Editing a nanobody against autophagy-related protein 8

Autophagy-related protein 8 (Atg8) is a small, ubiquitin-like eukaryotic protein that helps build autophagosomes. The site considered here spanned several strands, a loop and a helix, mixing hydrophobic side chains with charged ones.

The target sequence: MKSAFKSEFPFEKRKAESERIVQKFHNRIPVICERGGKSDIPDIDKRKYLVPGDLTVGQFVYVIRKRIKLPAEKAIFIFVNDTLPPTAALMSSIYQHHKDKDGFLYVSYSSENTFGGAGPLLEK

The starting nanobody (VHH): QLQLVESGGGLVQAGGSMRLSCAASGTIISRIMGWHRQAPGKQRELVAKILKSETNYDDSVKGRFTISRDNTKNTVYLQMNSLKVEDTAVYYCAAIDLDGDLQSYWGQGTQVTVSS

Structure prediction before any mutation:
Amino acid sequence: MKSAFKSEFPFEKRKAESERIVQKFHNRIPVICERGGKSDIPDIDKRKYLVPGDLTVGQFVYVIRKRIKLPAEKAIFIFVNDTLPPTAALMSSIYQHHKDKDGFLYVSYSSENTFGGAGPLLEK
Amino acid sequence: QLQLVESGGGLVQAGGSMRLSCAASGTIISRIMGWHRQAPGKQRELVAKILKSETNYDDSVKGRFTISRDNTKNTVYLQMNSLKVEDTAVYYCAAIDLDGDLQSYWGQGTQVTVSS
């Protein structure tokens, strides 16, 4: 998936930033969280998070839900490398296996659990 | 600004039990509450955490330690049973605010010393 953050900043700047974060905050992982495609789900007003490594994926989803003020009856799914990570997995484990070459972990969220596939959601 | 105050630490013999308490100055309902410990010369490590009814424990304390909370008193507890000399550390209460920017709050710590 194309990241707005990646489009706005050159690789060397993103890598320097992630390295500063990891060096300064030993128990935090640098995460970029962005809306996937043009779904009905609200956009997020903050995309860069320093996430405690012992947070589970499910706990991070809870953070995103509250940030975008998603009603409790509405579904949200998060994606890492176009796949749905297990909700019980630790964010630190996801980071170690899926971090980008620039040192950030890229996470997208969507109202649909099939966002990883290319298709009409990207045009809405 | 959330404040956390630990109590209940002290000296205990191996095999004994101790309960730590952490009083928070505000609601703990929407926060991840946890206990960390730091032994001399070691890095601080997670011991236990709780969000709502979901608990997680480090493998070294499973079956011996129990985290719990009382939302009406804004207090989190760590019941420590079958204590070992290796459990000797400063124990810190921690909170992660799930609203906003994942702000962390830490107490000053309480010493737990397990003698043989």

On the target, the strands supplied Arg28 and Tyr49 through Pro52, the loop Asp54 and Leu55, and the helix Gln59, Tyr62, Val63 and Lys66. The nanobody faced them with its three binding loops, CDR1, CDR2 and CDR3. Every edit was to the nanobody, numbered sequentially rather than by an antibody scheme. All structures and binding outcomes here were predicted by a computer model, not measured.

1. Asp99→Gln and Asp101→Tyr, both in CDR3, made predicted binding far weaker than that of the starting design. Asp99 had formed a salt bridge with the target's Lys66, and Asp101 with its Lys46 and Arg67. Neutral side chains cannot replace that charge pairing, a likely reason for the drop, although the variant could not be placed reliably enough to read new contacts.

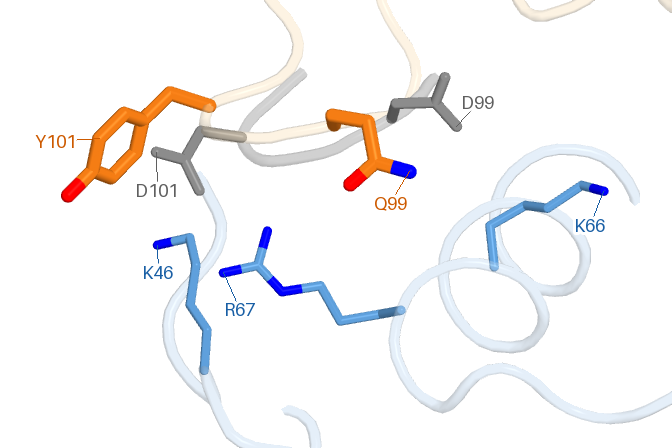
Asp99→Gln and Asp101→Tyr, with old side chains in gray, new ones in orange, and the target's Lys46, Lys66 and Arg67 in blue. The close-ups each come from a single predicted structure, whose polar contacts are dashed; only those that persist from model to model count as bonds in the text.

2. Gly100→Glu with Asp101→Leu was predicted to be very harmful to the starting design. Gly100 had only grazed the target's Arg67, and leucine removed the neighboring carboxylate that paired with it and Lys46. No dependable binding mode emerged, so an acid one step earlier in CDR3 apparently did not compensate.

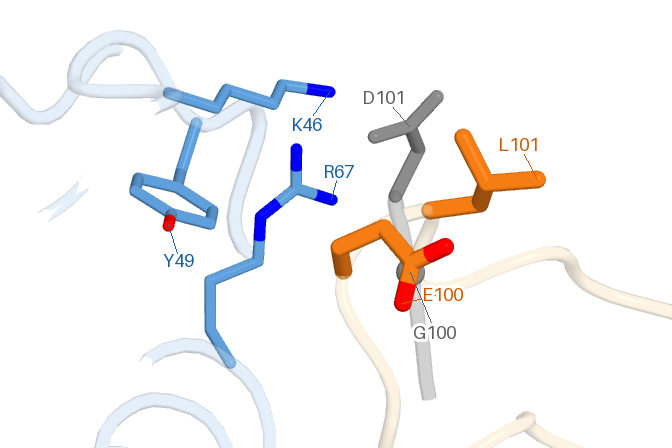
Gly100→Glu and Asp101→Leu beside the target's Lys46, Tyr49 and Arg67.

3. With Asp101→Arg and Gln103→Asp in CDR3, predicted binding was much weaker than at the start. Arginine put a positive charge where aspartate had met the target's Lys46 and Arg67, which suggested repulsion. Gln103 had made only glancing contact with the target's Arg28, and where either new side chain lay was uncertain.

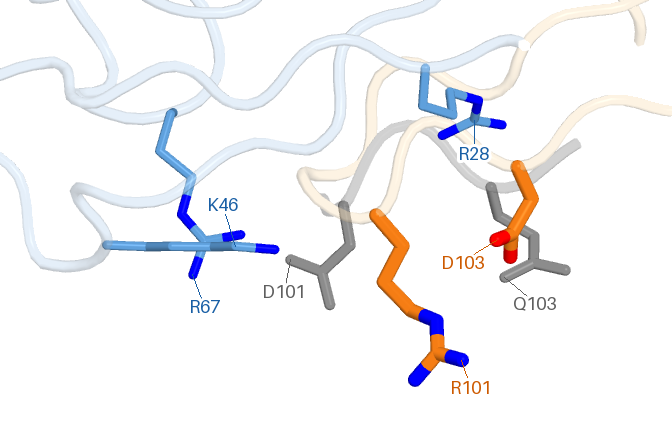
Asp101→Arg and Gln103→Asp with target residues Arg28, Lys46 and Arg67.

4. Ile32→Asp in CDR1 and Asp99→Gln in CDR3 greatly weakened predicted binding relative to the start. Ile32 had rested against the target's Leu55 and Gln59, where burying a charge would probably be costly, and glutamine gave up the salt bridge to Lys66. The variant had no convincing fit, and either edit could have been responsible.

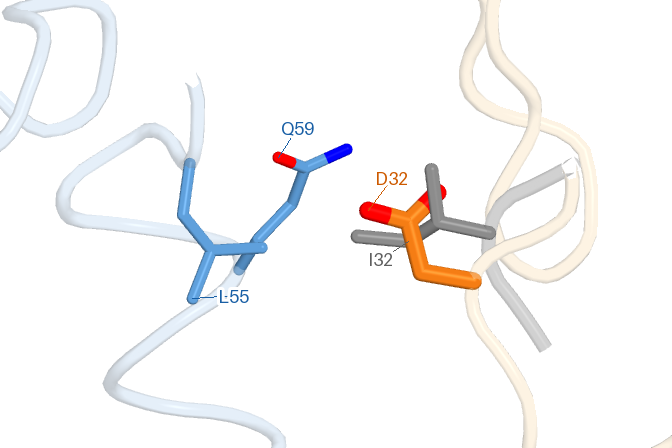
Ile32→Asp next to the target's Leu55 and Gln59.

5. The CDR3 pair Asp99→Glu and Asp101→Glu was predicted to be harmful to the starting design. Glutamate kept the charge that had engaged the target's Lys46, Lys66 and Arg67, but added a methylene group, and the complex became uncertain. The decline was milder than the preceding ones, hinting that charge counted here but reach and geometry did too.

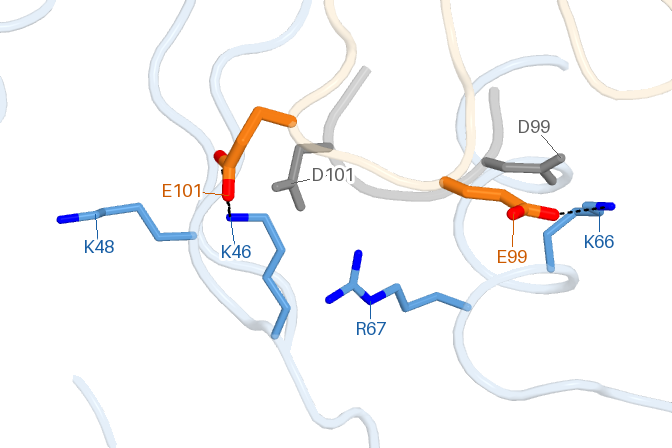
Asp99→Glu and Asp101→Glu among the target's Lys46, Lys48, Lys66 and Arg67.

6. Ile96→Thr and Asp101→Gly left predicted binding far weaker than the start's. Threonine offered less hydrophobic surface where Ile96 had leaned on the target's Pro52, while glycine removed the salt bridges to Lys46 and Arg67 and may have loosened CDR3. There was no trustworthy structure against which to check these ideas.

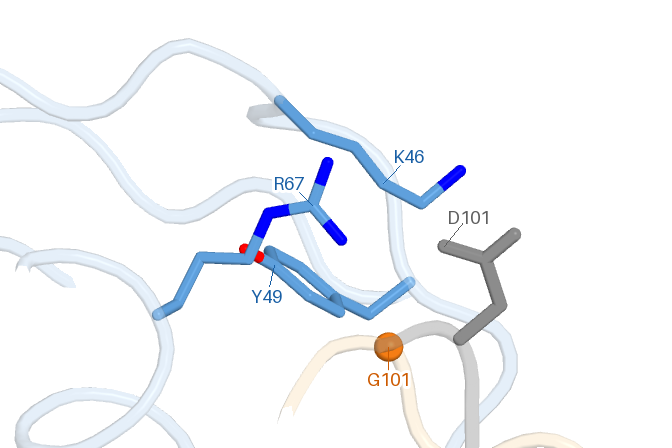
Asp101→Gly near target residues Lys46, Tyr49 and Arg67.

7. In CDR2, Lys49→Trp and Asn56→His were predicted to be very harmful compared with the start. Lys49 had donated a hydrogen bond to the backbone of the target's Asp54, whereas Asn56 scarcely reached Gln59. A rigid indole probably could not reproduce the bond made by lysine's flexible amine, though the variant's placement was unresolved.

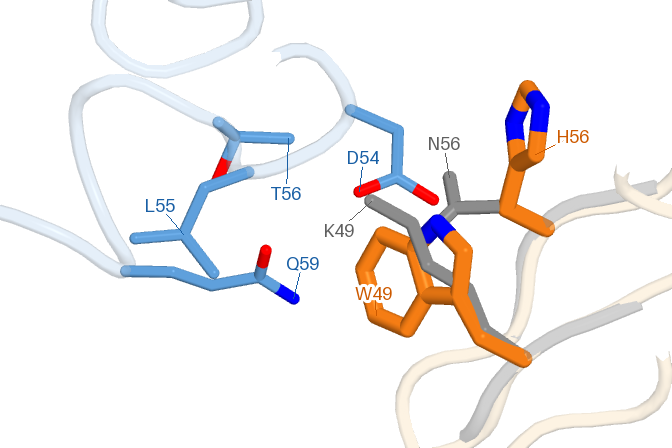
Lys49→Trp and Asn56→His, overlaid on the earlier design's pose, with the target's Asp54, Leu55, Thr56 and Gln59.

8. Predicted binding fell far below the starting level with Leu98→Tyr and Asp101→Ile in CDR3. Leu98 had nestled against Tyr62 and Val63 on the target's helix, where tyrosine may have been too bulky. No clear arrangement was found, and the loss of Asp101's salt bridges could equally have explained the result.

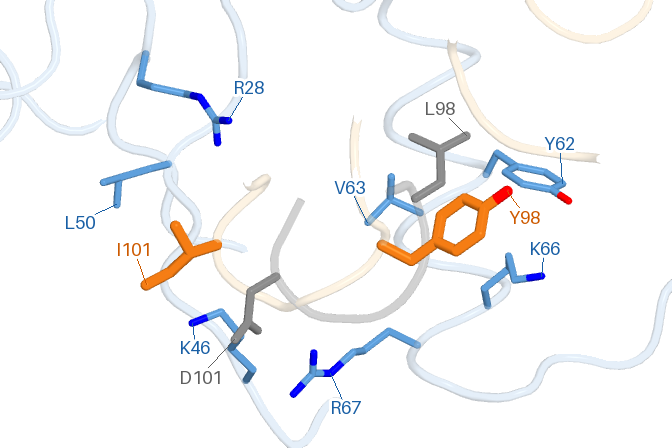
Leu98→Tyr and Asp101→Ile, overlaid on the earlier design's pose, with the target's Arg28, Lys46, Leu50, Tyr62, Val63, Lys66 and Arg67.

9. Gly100→Asn plus Asp101→Leu gave much weaker predicted binding than the start. As in variant 2, leucine replaced the acid facing the target's Lys46 and Arg67, and the nanobody found no settled position. The shared leucine was a natural suspect, but both variants also sacrificed glycine's backbone freedom in CDR3.

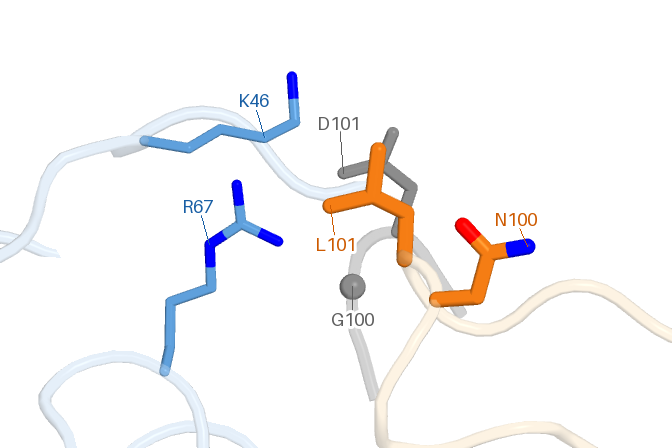
Gly100→Asn and Asp101→Leu alongside the target's Lys46 and Arg67.

10. Ser30→Thr in CDR1 with Asp101→Ser in CDR3 was predicted to be harmful, leaving the start as the best design so far. Ser30 had merely brushed the target's Lys66, so the lost Asp101 salt bridges seemed the likelier cause. A small polar replacement may have softened the loss, but its contacts could not be assigned.

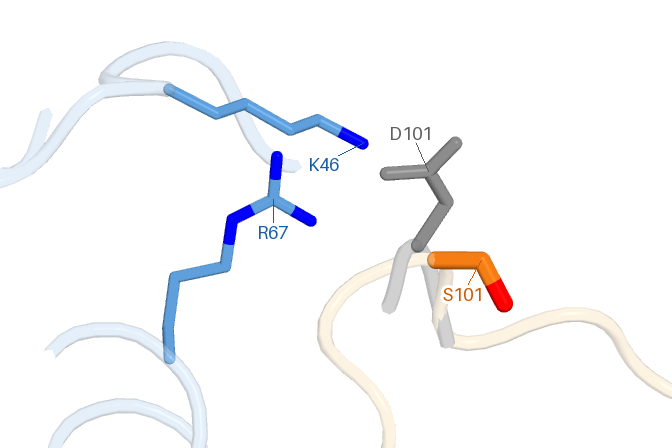
Asp101→Ser with target residues Lys46 and Arg67.

11. Asp99→Glu and Ser104→Trp in CDR3 made predicted binding stronger, and this variant became the best design so far. Position 99 exchanged its salt bridge with the target's Lys66 for a backbone hydrogen bond to Arg67. Position 104 gave up a hydrogen bond to the target's Arg28, instead lying against Pro52 and hydrogen-bonding to Asp54, roles that suit tryptophan's flat ring and polar NH.

Elsewhere, the nanobody's Ser30 and Leu98 gained backbone hydrogen bonds to the target's Tyr62 and Arg67, respectively, and Ile96 moved from the target's Pro52 to Leu55. Leu98 lost its packing against that tyrosine, and the nanobody's Leu102 its backbone bond to Arg28. Neither edit could be credited alone.

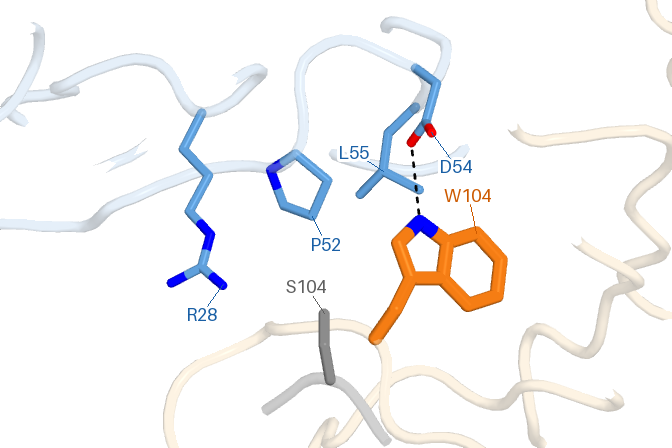
Ser104→Trp amid the target's Arg28, Pro52, Asp54 and Leu55.

12. Added to variant 11, Ser30→Trp in CDR1 and Leu51→Ala in CDR2 were predicted to be harmless but no real help, and were not kept. Trp30 lay against the target's Tyr62, with its backbone hydrogen bond switching from that residue to Gln59. Leu51 had contacted the target's Gln59 and Tyr62, whereas Ala51 met Asp54 as the nanobody shifted. The nanobody's Lys49 traded its bond to that aspartate's backbone for a salt bridge. Gains and losses seemed to cancel.

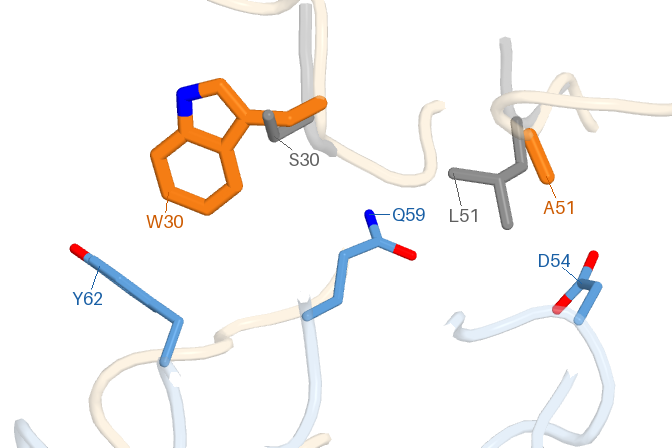
Ser30→Trp and Leu51→Ala, with the old binder overlaid on the new pose, beside the target's Asp54, Gln59 and Tyr62.

13. Leu98→Lys and Trp104→His in CDR3 were predicted to be very harmful to variant 11. Lysine brought a positive charge to a position that had touched the target's hydrophobic Val63, close to Arg67. Histidine offered a smaller ring where tryptophan had covered the target's Pro52. Both were plausible costs, though no reliable complex showed them.

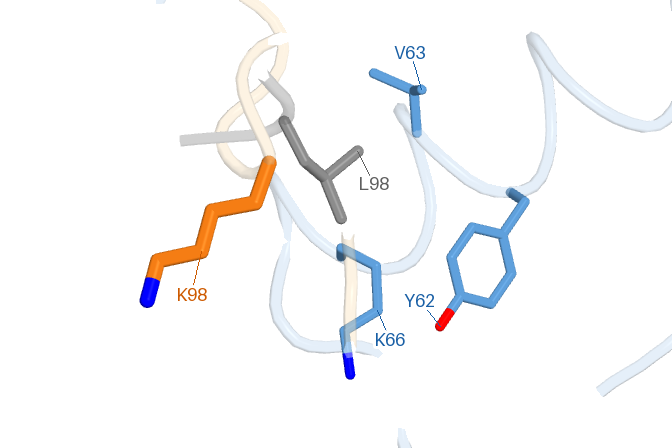
Leu98→Lys by the target's Tyr62, Val63 and Lys66.

14. With Ile32→His in CDR1 and Leu102→Asp in CDR3, predicted binding was far weaker than for variant 11. Ile32 had sat against the target's Gln59, and Leu102 against its Tyr49 and Val63. The new contacts were uncertain, but a carboxylate would probably be poorly suited to such a nonpolar spot, and histidine may have disturbed packing too.

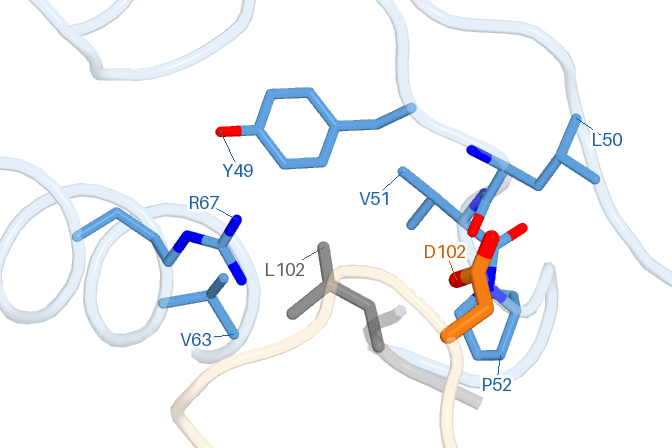
Leu102→Asp, overlaid on the earlier design's pose, with the target's Tyr49, Leu50, Val51, Pro52, Val63 and Arg67.

15. Leu98→Ile with Gly100→Pro sharply weakened predicted binding relative to variant 11. Both original residues had made backbone hydrogen bonds to the target's Arg67, and Leu98 also touched Val63. Isoleucine branches close to the backbone, while proline restricts it and lacks an amide hydrogen. Together they may have distorted CDR3, consistent with the lack of a well-defined complex.

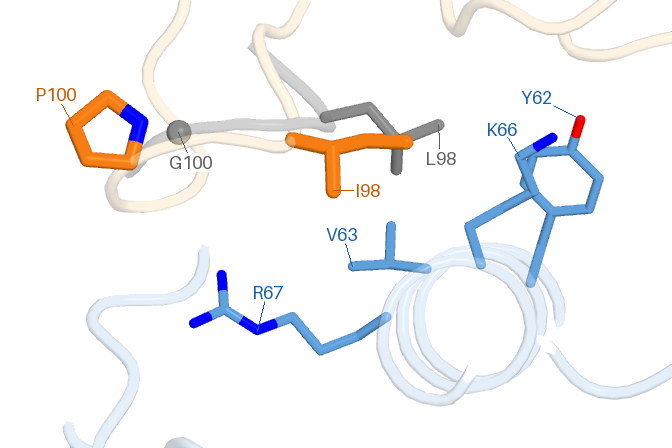
Leu98→Ile and Gly100→Pro near the target's Tyr62, Val63, Lys66 and Arg67.

16. The CDR3 edits Gly100→Glu and Trp104→Leu were predicted to be highly harmful, so variant 11 remained the best design so far. Leucine's side chain could not supply tryptophan's hydrogen bond to the target's Asp54, and glutamate may have disfavored the backbone shape that let Gly100 bond to Arg67. The variant's orientation on the target stayed unclear.

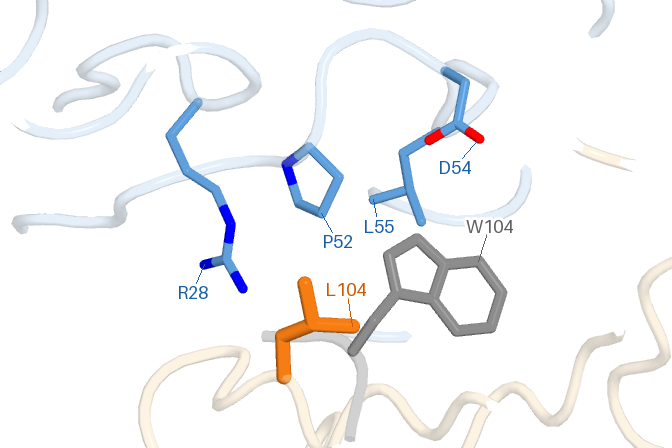
Trp104→Leu with target residues Arg28, Pro52, Asp54 and Leu55.

17. Ser30→Gly in CDR1 and Asp101→Thr in CDR3 were predicted to be helpful to variant 11, and both were carried forward. Gly30 kept the backbone hydrogen bond to the target's Tyr62, which needed no side chain. In variant 11, Asp101 had already left its salt bridges and only skimmed the target's Leu50, as Thr101 now did, which probably explained why the acid had become replaceable. The nanobody's Leu102 moved from the target's Tyr49 to Val51, but the contacts did not clearly explain the gain.

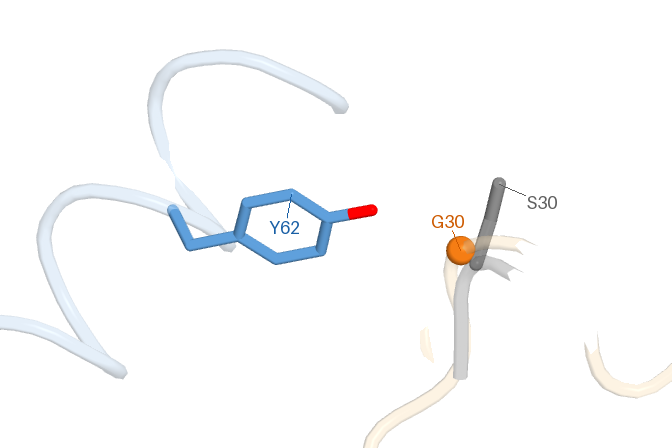
Ser30→Gly beside the target's Tyr62.

18. Leu51→Phe in CDR2 and Trp104→Ser in CDR3 gave stronger predicted binding than variant 17, and both were kept. Leu51 had touched the target's Gln59 and Tyr62, while Phe51 settled on Tyr62, plausibly a favorable pairing of aromatic rings. Ser104 gave up tryptophan's contacts with the target's Pro52 and Asp54 and restored the hydrogen bond to Arg28.

The nanobody also shifted. Its Ile96 regained the target's Pro52, and its Leu98 and Glu99 engaged Tyr62 through packing and a hydrogen bond, respectively. Its Gly30, Leu46 and Lys49 lost their respective contacts with the target's Tyr62, Asp54 and Gln59. The share of each edit was unknown.

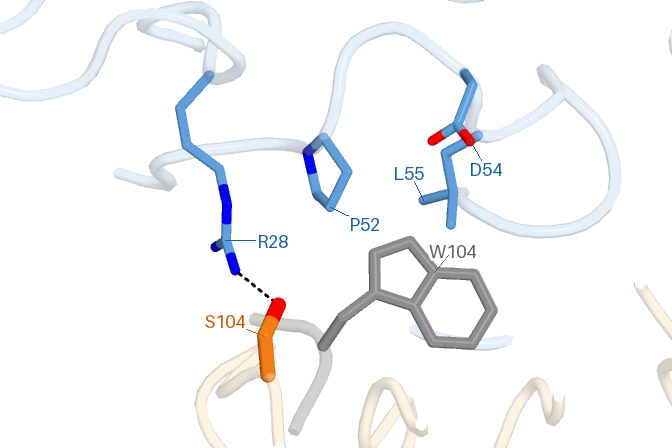
Trp104→Ser among the target's Arg28, Pro52, Asp54 and Leu55.

Variant 18 was the best overall, with far stronger predicted binding than the start and a moderately confident modelled interface. It carried Ser30→Gly, Leu51→Phe, Asp99→Glu and Asp101→Thr, with position 104 back at serine.

The final sequence: QLQLVESGGGLVQAGGSMRLSCAASGTIIGRIMGWHRQAPGKQRELVAKIFKSETNYDDSVKGRFTISRDNTKNTVYLQMNSLKVEDTAVYYCAAIDLEGTLQSYWGQGTQVTVSS

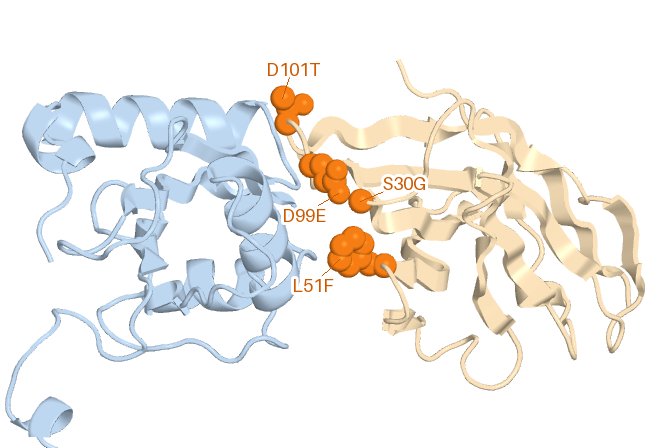
The whole final complex, with the target in pale blue, the nanobody in pale orange and side chains that differ from the start as orange spheres.

The predictions for this target favored a hydrophobic core supplied mainly by CDR3: Ile96 on the target's Pro52, Leu98 on its Tyr62 and Val63, and Leu102 on its Val51 and Pro52. The nanobody's aromatic Phe51 and long-chained Lys52 and Glu99 also gathered around that tyrosine, while its Ile32 covered the target's Gln59. Polar partners completed the interface, with a lysine at binder position 49 for the target's Asp54 and a serine at 104 for its Arg28. Tryptophan also served at 104 in a different arrangement, and position 30 accepted both small and large residues.

The predictions disfavored variants that put charge at binder positions 32, 98 or 102, placed a bulky ring at 49, or replaced Gly100, although each such edit came with a second one. At 101, they favored aspartate while it paired with the target's Lys46 and Arg67, and accepted threonine once that pairing had gone, so the side chain a position needed appeared to depend on how the nanobody sat.